Engineer: The target is an EthD domain-containing protein from Alphaproteobacteria: MTITVTVMYPNTPGSNFDLDYYLTTHKELVGKTMGSSIINMKVIKGLGTPDPDAAAPFQIMAILEFESIETLHKAMSEHSEEVLGDIPNFTDIKPIVQFSENLN

The starting antibody Fv, numbered sequentially along each chain, is: VH: QVQLLQSGAELVRPGSSVKISCKASGYTFTDYDIHWVKQRPGQGLEWIGQILSLFGIVHYNGNFRDKATLTADKSSSTAYMHLSSLTSEDSAVYFCARDGDALRIMAYWGQGTLVTVSA VL: DIQMTQSPASLSVSVGETVTITCRASENINKQLIWYQQKQGKSPQLLVYATSYLADGVPSRFSGSGSGTQYSLKINSLQSEDFGSYYCQHHKGKSYTFGAGTKLEIK

Predicted starting complex, target first:
Amino acid sequence: MTITVTVMYPNTPGSNFDLDYYLTTHKELVGKTMGSSIINMKVIKGLGTPDPDAAAPFQIMAILEFESIETLHKAMSEHSEEVLGDIPNFTDIKPIVQFSENLN
Amino acid sequence: QVQLLQSGAELVRPGSSVKISCKASGYTFTDYDIHWVKQRPGQGLEWIGQILSLFGIVHYNGNFRDKATLTADKSSSTAYMHLSSLTSEDSAVYFCARDGDALRIMAYWGQGTLVTVSA
Amino acid sequence: DIQMTQSPASLSVSVGETVTITCRASENINKQLIWYQQKQGKSPQLLVYATSYLADGVPSRFSGSGSGTQYSLKINSLQSEDFGSYYCQHHKGKSYTFGAGTKLEIK
Repeated sequence: MTITVTVMYPNTPGSNFDLDYYLTTHKELVGKTMGSSIINMKVIKGLGTPDPDAAAPFQIMAILEFESIETLHKAMSEHSEEVLGDIPNFTDIKPIVQFSENLN
Repeated sequence: QVQLLQSGAELVRPGSSVKISCKASGYTFTDYDIHWVKQRPGQGLEWIGQILSLFGIVHYNGNFRDKATLTADKSSSTAYMHLSSLTSEDSAVYFCARDGDALRIMAYWGQGTLVTVSA
Repeated sequence: DIQMTQSPASLSVSVGETVTITCRASENINKQLIWYQQKQGKSPQLLVYATSYLADGVPSRFSGSGSGTQYSLKINSLQSEDFGSYYCQHHKGKSYTFGAGTKLEIK
């Protein structure tokens, strides 16, 4: 069963997110460290909700797919310090991270 | 109510070491990071470092990399700072502080621990 | 490292006056600026975050502003409980640098 990792950056008032750094430097770091373990990676920008007066709850989300939970755990054990340690370089947001099993 | 309760005052000799504790209550310890801050008598604040409580990942101010060691014990909800090779320059009040709910800011502070290094 | 220059170093003022404290960063900190209040013998307390957002329980006589490299904290109609020290801090990147502080004394 493939595993999806969803990294969600809340649309928090007063927050900062350096998108240029994220899409270049951070993406490159993830590729160098975990790229051999990642099947697919997508970064999406929040546009809104069905309520036109509400801002999107998340401004940026990254969606990564791994071959298995074992592959994910190995990648995390080897590289999480470096990858998680880069987050302050592009944002002061505390991301929400969820591991999910793909059901189809 | 978030509370950070620090260990008591320390009177130590030059060349020795000290370990300061910061016991957290009123929240889930592993959901938040802990910062440490130094304040010499009558002087300003200096950031020492932070520990990501869930993973034990530490970021140091370069000036303290050879002075301070930050650790955390998830089972007791306690953060620790070990100061080594103490000199009179290390005499200060040391604070721990928890980050915010959504942002990495120093939102809640402990009461401080006075360390006095005296020959 | 981003340097923080805070001024004035000290200020002696009367209750009811309006006070402005300034903080200059050596580079753009993208409004990632915090103000703390520290009363004599106490821990620092969060006052303002993200330049202009008041922490819970902070009276509306406090306001923060700024952008880029220039930031300020304003206290309208100073009260006797407002004396103490004030510190700015940036939190851009992996660095958390404080300004040198402003000691606010009541005449």

How does it sit?

Analyst: All structures and binding effects here are computed, not measured. CDR-H3 lies against target Asp92 to Lys94, hydrogen-bonding to their backbone, while VH Asp99 forms a salt bridge with that lysine. CDR-H2 rests on the target's helical Glu81 and Leu84, and the VL loops cover target Pro13, Gly14, Asn16, Pro88 and Asp92.

Engineer: The first step combines VH F55Y and A102Q. Phe55 rests on target Leu84, while Ala102 touches target Thr12 and pairs backbones with target Lys94. What happens?

Analyst: The pair is predicted to strengthen binding and becomes the current lead. Those contacts persist, and Gln102 adds a hydrogen bond to target Thr12. That bond may explain the gain, though neither replacement is tested alone.

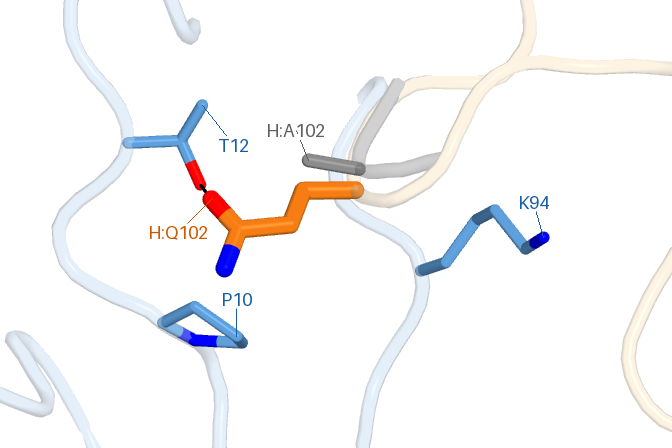
VH A102Q beside target Pro10, Thr12 and Lys94, with the old side chain gray, the new one orange and target residues blue. The close-ups each come from a single predicted structure, whose polar contacts are dashed; the text follows the consensus of the predictions, so the two can differ.

Engineer: What about VH Y32Q and R104D? Tyr32 grazes target Lys94. Arg104 lies against target Pro88 and Asp92 and hydrogen-bonds to the backbone from Thr91 to Ile93.

Analyst: This is expected to hurt badly. Gln32 bonds to target Lys94, but Asp104 retains only the Asp92 contacts, and several hydrogen bonds elsewhere disappear. Aspartate probably lacks the reach and donor groups that let arginine engage backbone carbonyls.

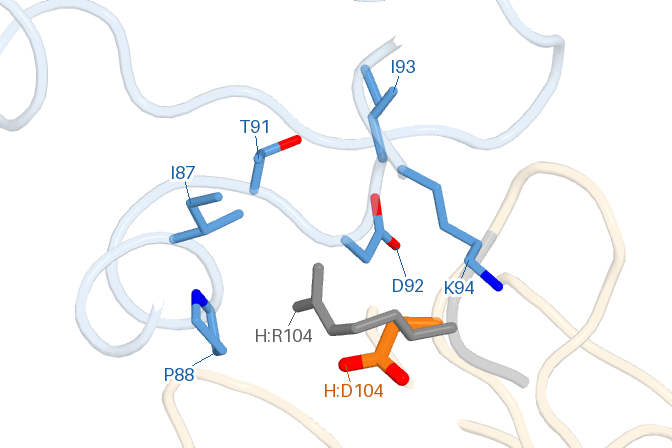
VH R104D with target Ile87, Pro88 and Thr91 to Lys94.

Engineer: And VH Q102V with VL T51A? Gln102 bonds to target Thr12, while Thr51 has no lasting contact.

Analyst: They are predicted to weaken binding. Val102 touches target Pro10 and Thr12 and keeps its backbone pairing, but the Thr12 hydrogen bond goes, as does one between VL Gln32 and target Asp92. Extra nonpolar contact apparently fails to compensate.

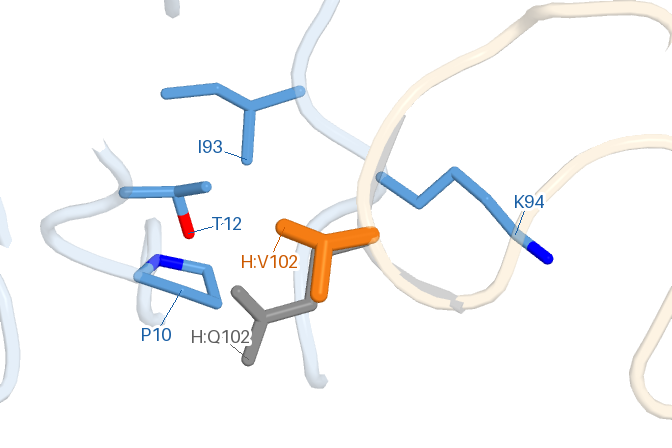
VH Q102V with target Pro10, Thr12, Ile93 and Lys94.

Engineer: Next come VH D31T and Y32F with VL Y53W. Asp31 bonds through its backbone to target Lys94, which Tyr32 brushes, and Tyr53 covers target Pro13 and Gly14.

Analyst: This step is predicted to be damaging. All three new residues make much the same contacts as before, so the contacts leave the decline unexplained.

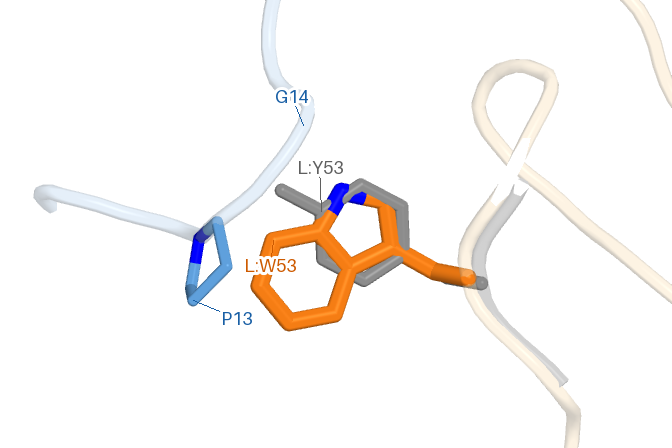
VL Y53W with target Pro13 and Gly14.

Engineer: Suppose the replacements are VH D31W and VL Y53S, at those same contacts with target Lys94, Pro13 and Gly14?

Analyst: They are expected to hurt. Trp31 keeps the backbone bond, but Ser53 loses steady contact with the target. Serine is probably too small to cover the proline and glycine, though the tryptophan may share the blame.

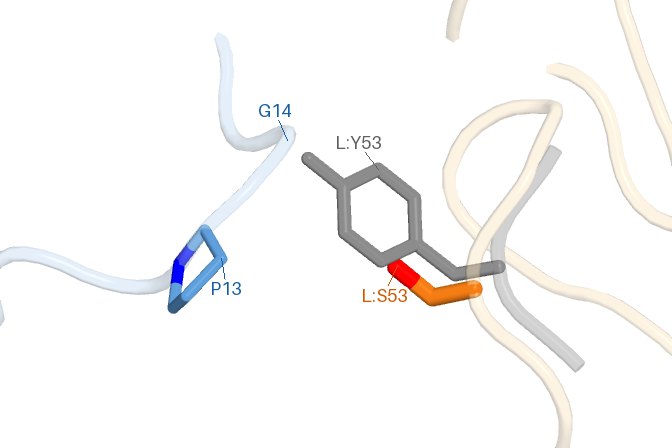
VL Y53S with target Pro13 and Gly14.

Engineer: How about VH D101Y and VL G93F? The old residues only skim target Lys94 and Pro88, respectively.

Analyst: They are predicted to weaken binding sharply. Neither ring gains more than glancing contact. Some packing appears elsewhere, but VL Asn30 and VL Lys94 lose their hydrogen bonds to target Asn16 and Gly85. The added bulk may shift how VL sits.

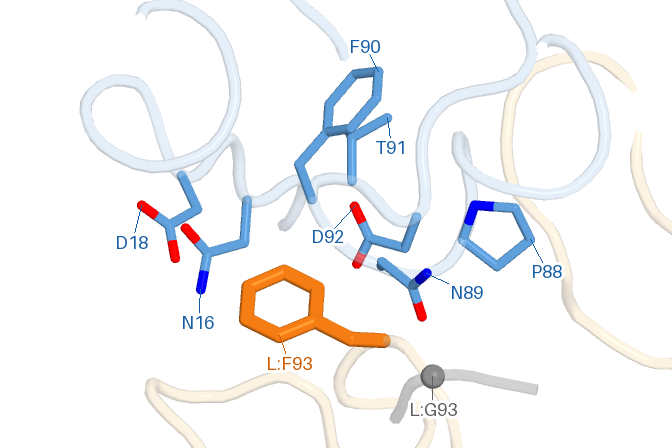
VL G93F with target Asn16, Asp18 and Pro88 to Asp92.

Engineer: What of VH Y32A and the framework replacement VL Y49S? These tyrosines lightly touch target Lys94 and Pro13, respectively.

Analyst: The pair is predicted to be damaging. Ala32 stays marginal and Ser49 makes no stable contact. Hydrogen bonds from VH Arg104 to target Ile93 and from VL Gln32 to target Asp92 vanish, suggesting that one or both rings help position the contact loops.

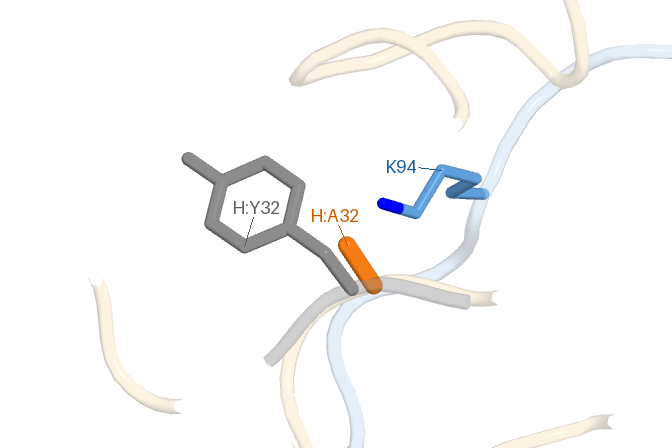
VH Y32A with target Lys94.

Engineer: Now take VH D31W and R104T with VL K94V. Asp31 bonds to target Lys94, Arg104 holds target Thr91 to Ile93, and VL Lys94 bonds to target Gly85 and touches Pro88.

Analyst: This is expected to hurt greatly. Trp31 keeps its backbone bond, Thr104 keeps only backbone pairing with target Asp92, and Val94 only touches target Pro88. The likely cost is losing the hydrogen bonds of two long, basic side chains.

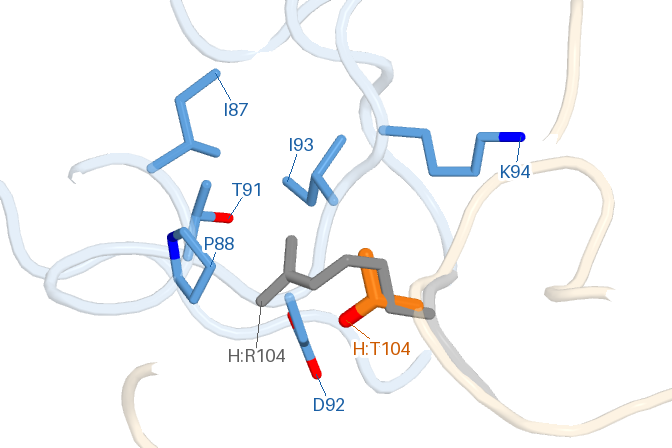
VH R104T with target Ile87, Pro88 and Thr91 to Lys94.

Engineer: And VH G100Q with VL N30L? The old residues make backbone hydrogen bonds to target Lys94 and Asn16, respectively.

Analyst: They are predicted to be severely damaging, so the first step's design remains the current lead. The complex cannot be placed reliably, leaving no contacts to interpret. CDR-H3 may need glycine's small size or backbone freedom, but that is conjecture.

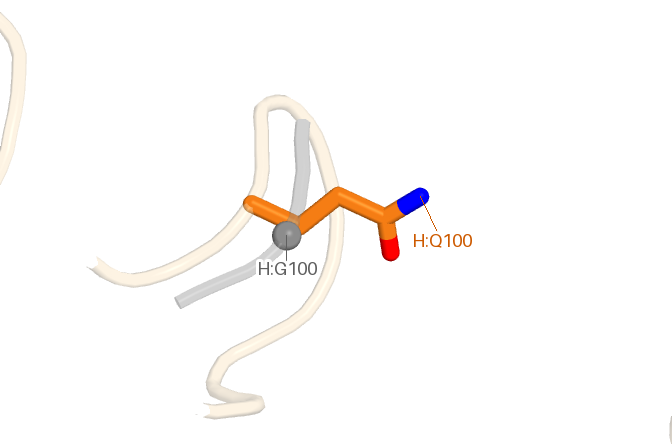
VH G100Q, with no target residue near enough to draw.

Engineer: What about VH I57F and VL Q32M? Ile57 rests on target Glu81, while Gln32 touches target Asn16 and bonds to Asp92.

Analyst: Together they are expected to help, and both enter the current lead. Phe57 spans target Ser80 and Glu81, and Met32 lies against target Asn16 and Asp92. Broader packing plausibly outweighs the lost hydrogen bond, though the two contributions cannot be separated.

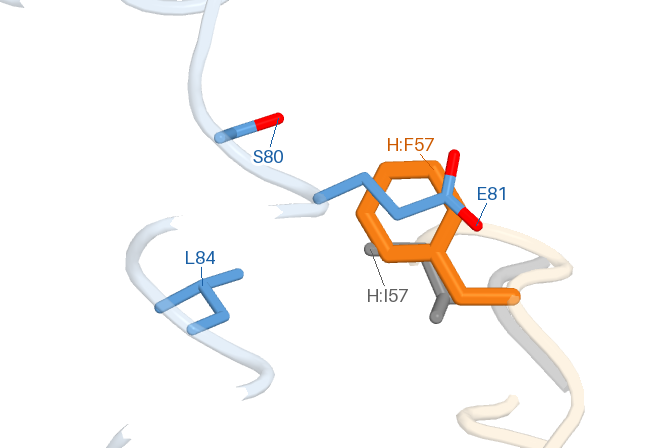
VH I57F with target Ser80, Glu81 and Leu84.

Engineer: Next are VH D31N, L52N and M106I. Only Asp31 has a steady contact, its backbone bond to target Lys94.

Analyst: This step is predicted to be advantageous, and all three carry forward. Asn31 keeps that bond, and the others still lack lasting target contact. The contacts do not explain the gain, which might reflect loop shape.

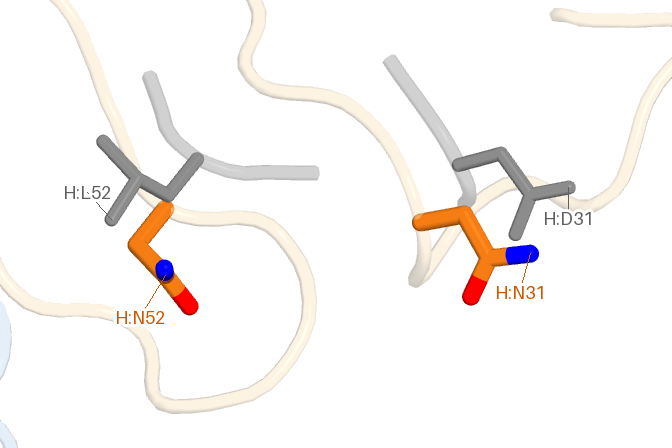
VH D31N and L52N, with no target residue near enough to draw.

Engineer: How do VH F57M and VL Y53D fare? Phe57 covers target Ser80 and Glu81, and Tyr53 covers target Pro13 and Gly14.

Analyst: They are predicted to weaken binding substantially. Met57 touches only target Glu81, and Asp53 hardly reaches its partners. Both patches probably suit a broad ring better.

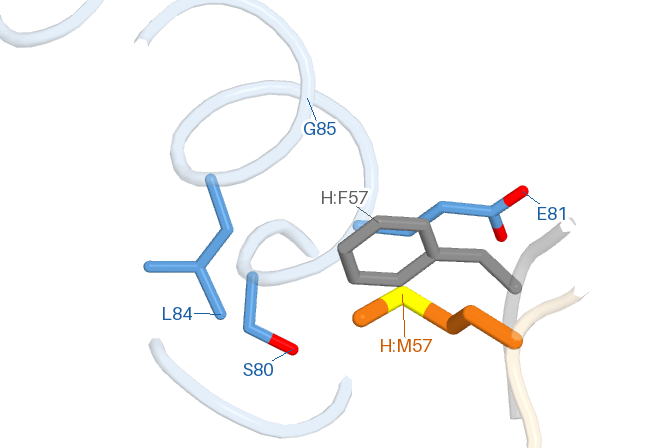
VH F57M with target Ser80, Glu81, Leu84 and Gly85.

Engineer: Consider VH Y55Q, D99W and G100R. Tyr55 rests on target Leu84, while Asp99 and Gly100 hold target Lys94 by a salt bridge and a backbone bond.

Analyst: These are expected to hurt badly. Gln55 trades Leu84 packing for a hydrogen bond to target Ser80. Trp99 touches target Lys94 without pairing its charge, and Arg100 has no steady contact. Loosening the hold on that lysine is probably part of the cost.

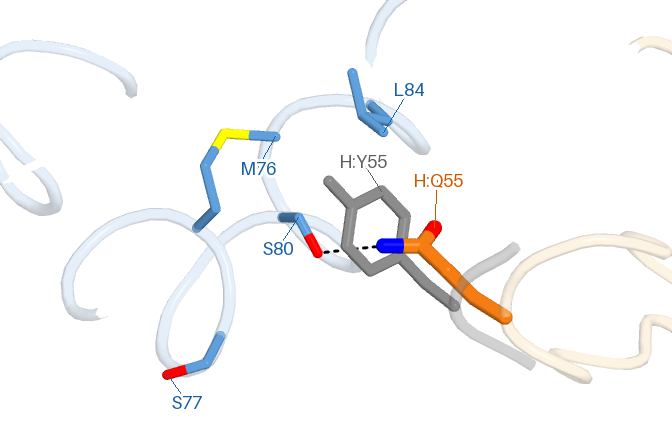
VH Y55Q with target Met76, Ser77, Ser80 and Leu84.

Engineer: And VH Q102F with L103K? Gln102 bonds to target Thr12, and Leu103 nestles among target Thr12, Ser15, Asp92 and Ile93.

Analyst: They are predicted to weaken binding. Phe102 touches target Pro10 and Thr12 but loses the Thr12 hydrogen bond. Lys103 bonds to target Thr12, Pro13 and Gly14 and forms a salt bridge with Asp92. These polar gains may not repay the lost leucine packing and the cost of stripping water from a charge.

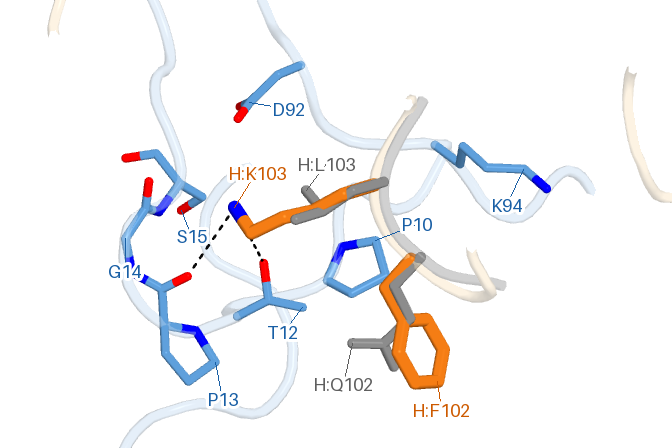
VH L103K and Q102F with target Pro10, Thr12 to Ser15, Asp92 and Lys94.

Engineer: What about VH F57Y and R104E? Phe57 covers target Ser80 and Glu81. Arg104 lies against target Ile87, Pro88 and Asp92 and bonds along Thr91 to Ile93.

Analyst: The pair is predicted to be highly damaging. Tyr57 loses target Ser80. Glu104 touches target Lys94, but of its former contacts keeps only the Asp92 backbone pairing. As with aspartate and threonine, the missing arginine hydrogen bonds are a likely cause.

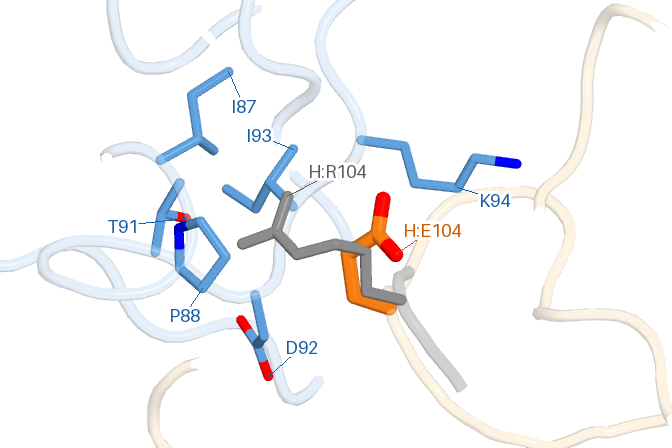
VH R104E with target Ile87, Pro88 and Thr91 to Lys94.

Engineer: Which design comes out best?

Analyst: The one from step eleven, carrying VH D31N, L52N, F55Y, I57F, A102Q and M106I with VL Q32M. Together these are predicted to strengthen binding greatly over the start, with a confidently modelled interface: VH: QVQLLQSGAELVRPGSSVKISCKASGYTFTNYDIHWVKQRPGQGLEWIGQINSLYGFVHYNGNFRDKATLTADKSSSTAYMHLSSLTSEDSAVYFCARDGDQLRIIAYWGQGTLVTVSA VL: DIQMTQSPASLSVSVGETVTITCRASENINKMLIWYQQKQGKSPQLLVYATSYLADGVPSRFSGSGSGTQYSLKINSLQSEDFGSYYCQHHKGKSYTFGAGTKLEIK

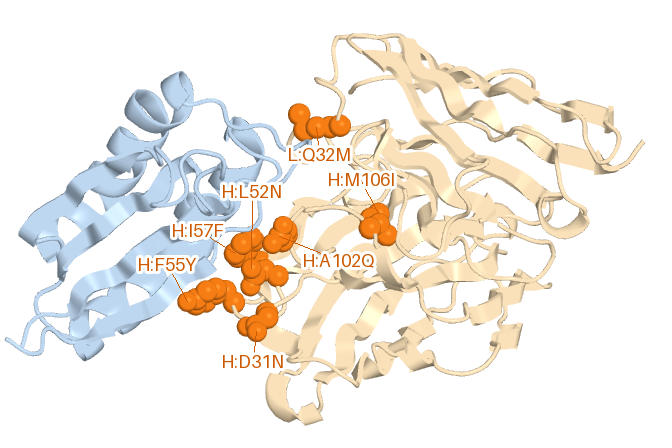
The final complex, with the target pale blue, the binder pale orange and side chains that differ from the start as orange spheres.

Engineer: So what does this target want?

Analyst: Replacements always come in groups here, so individual preferences are inferred. In CDR-H3, the predictions favor acidic Asp99 and small Gly100 at target Lys94, hydrogen-bonding Gln102 at target Thr12, nonpolar Leu103 between the target's loops, and Arg104 reaching the backbone of target Thr91 to Ile93.

Around that core, they favor aromatic VH Tyr55 and Phe57 on the helix, VL Tyr53 over target Pro13 and Gly14, VL Met32 against target Asn16 and Asp92, and VL Lys94 bonding to target Gly85. They disfavor short or acidic residues at VH 104 and VL 53, bulk at VH 99 to 101 or VL 93, and trading snug packing for extra polar bonds.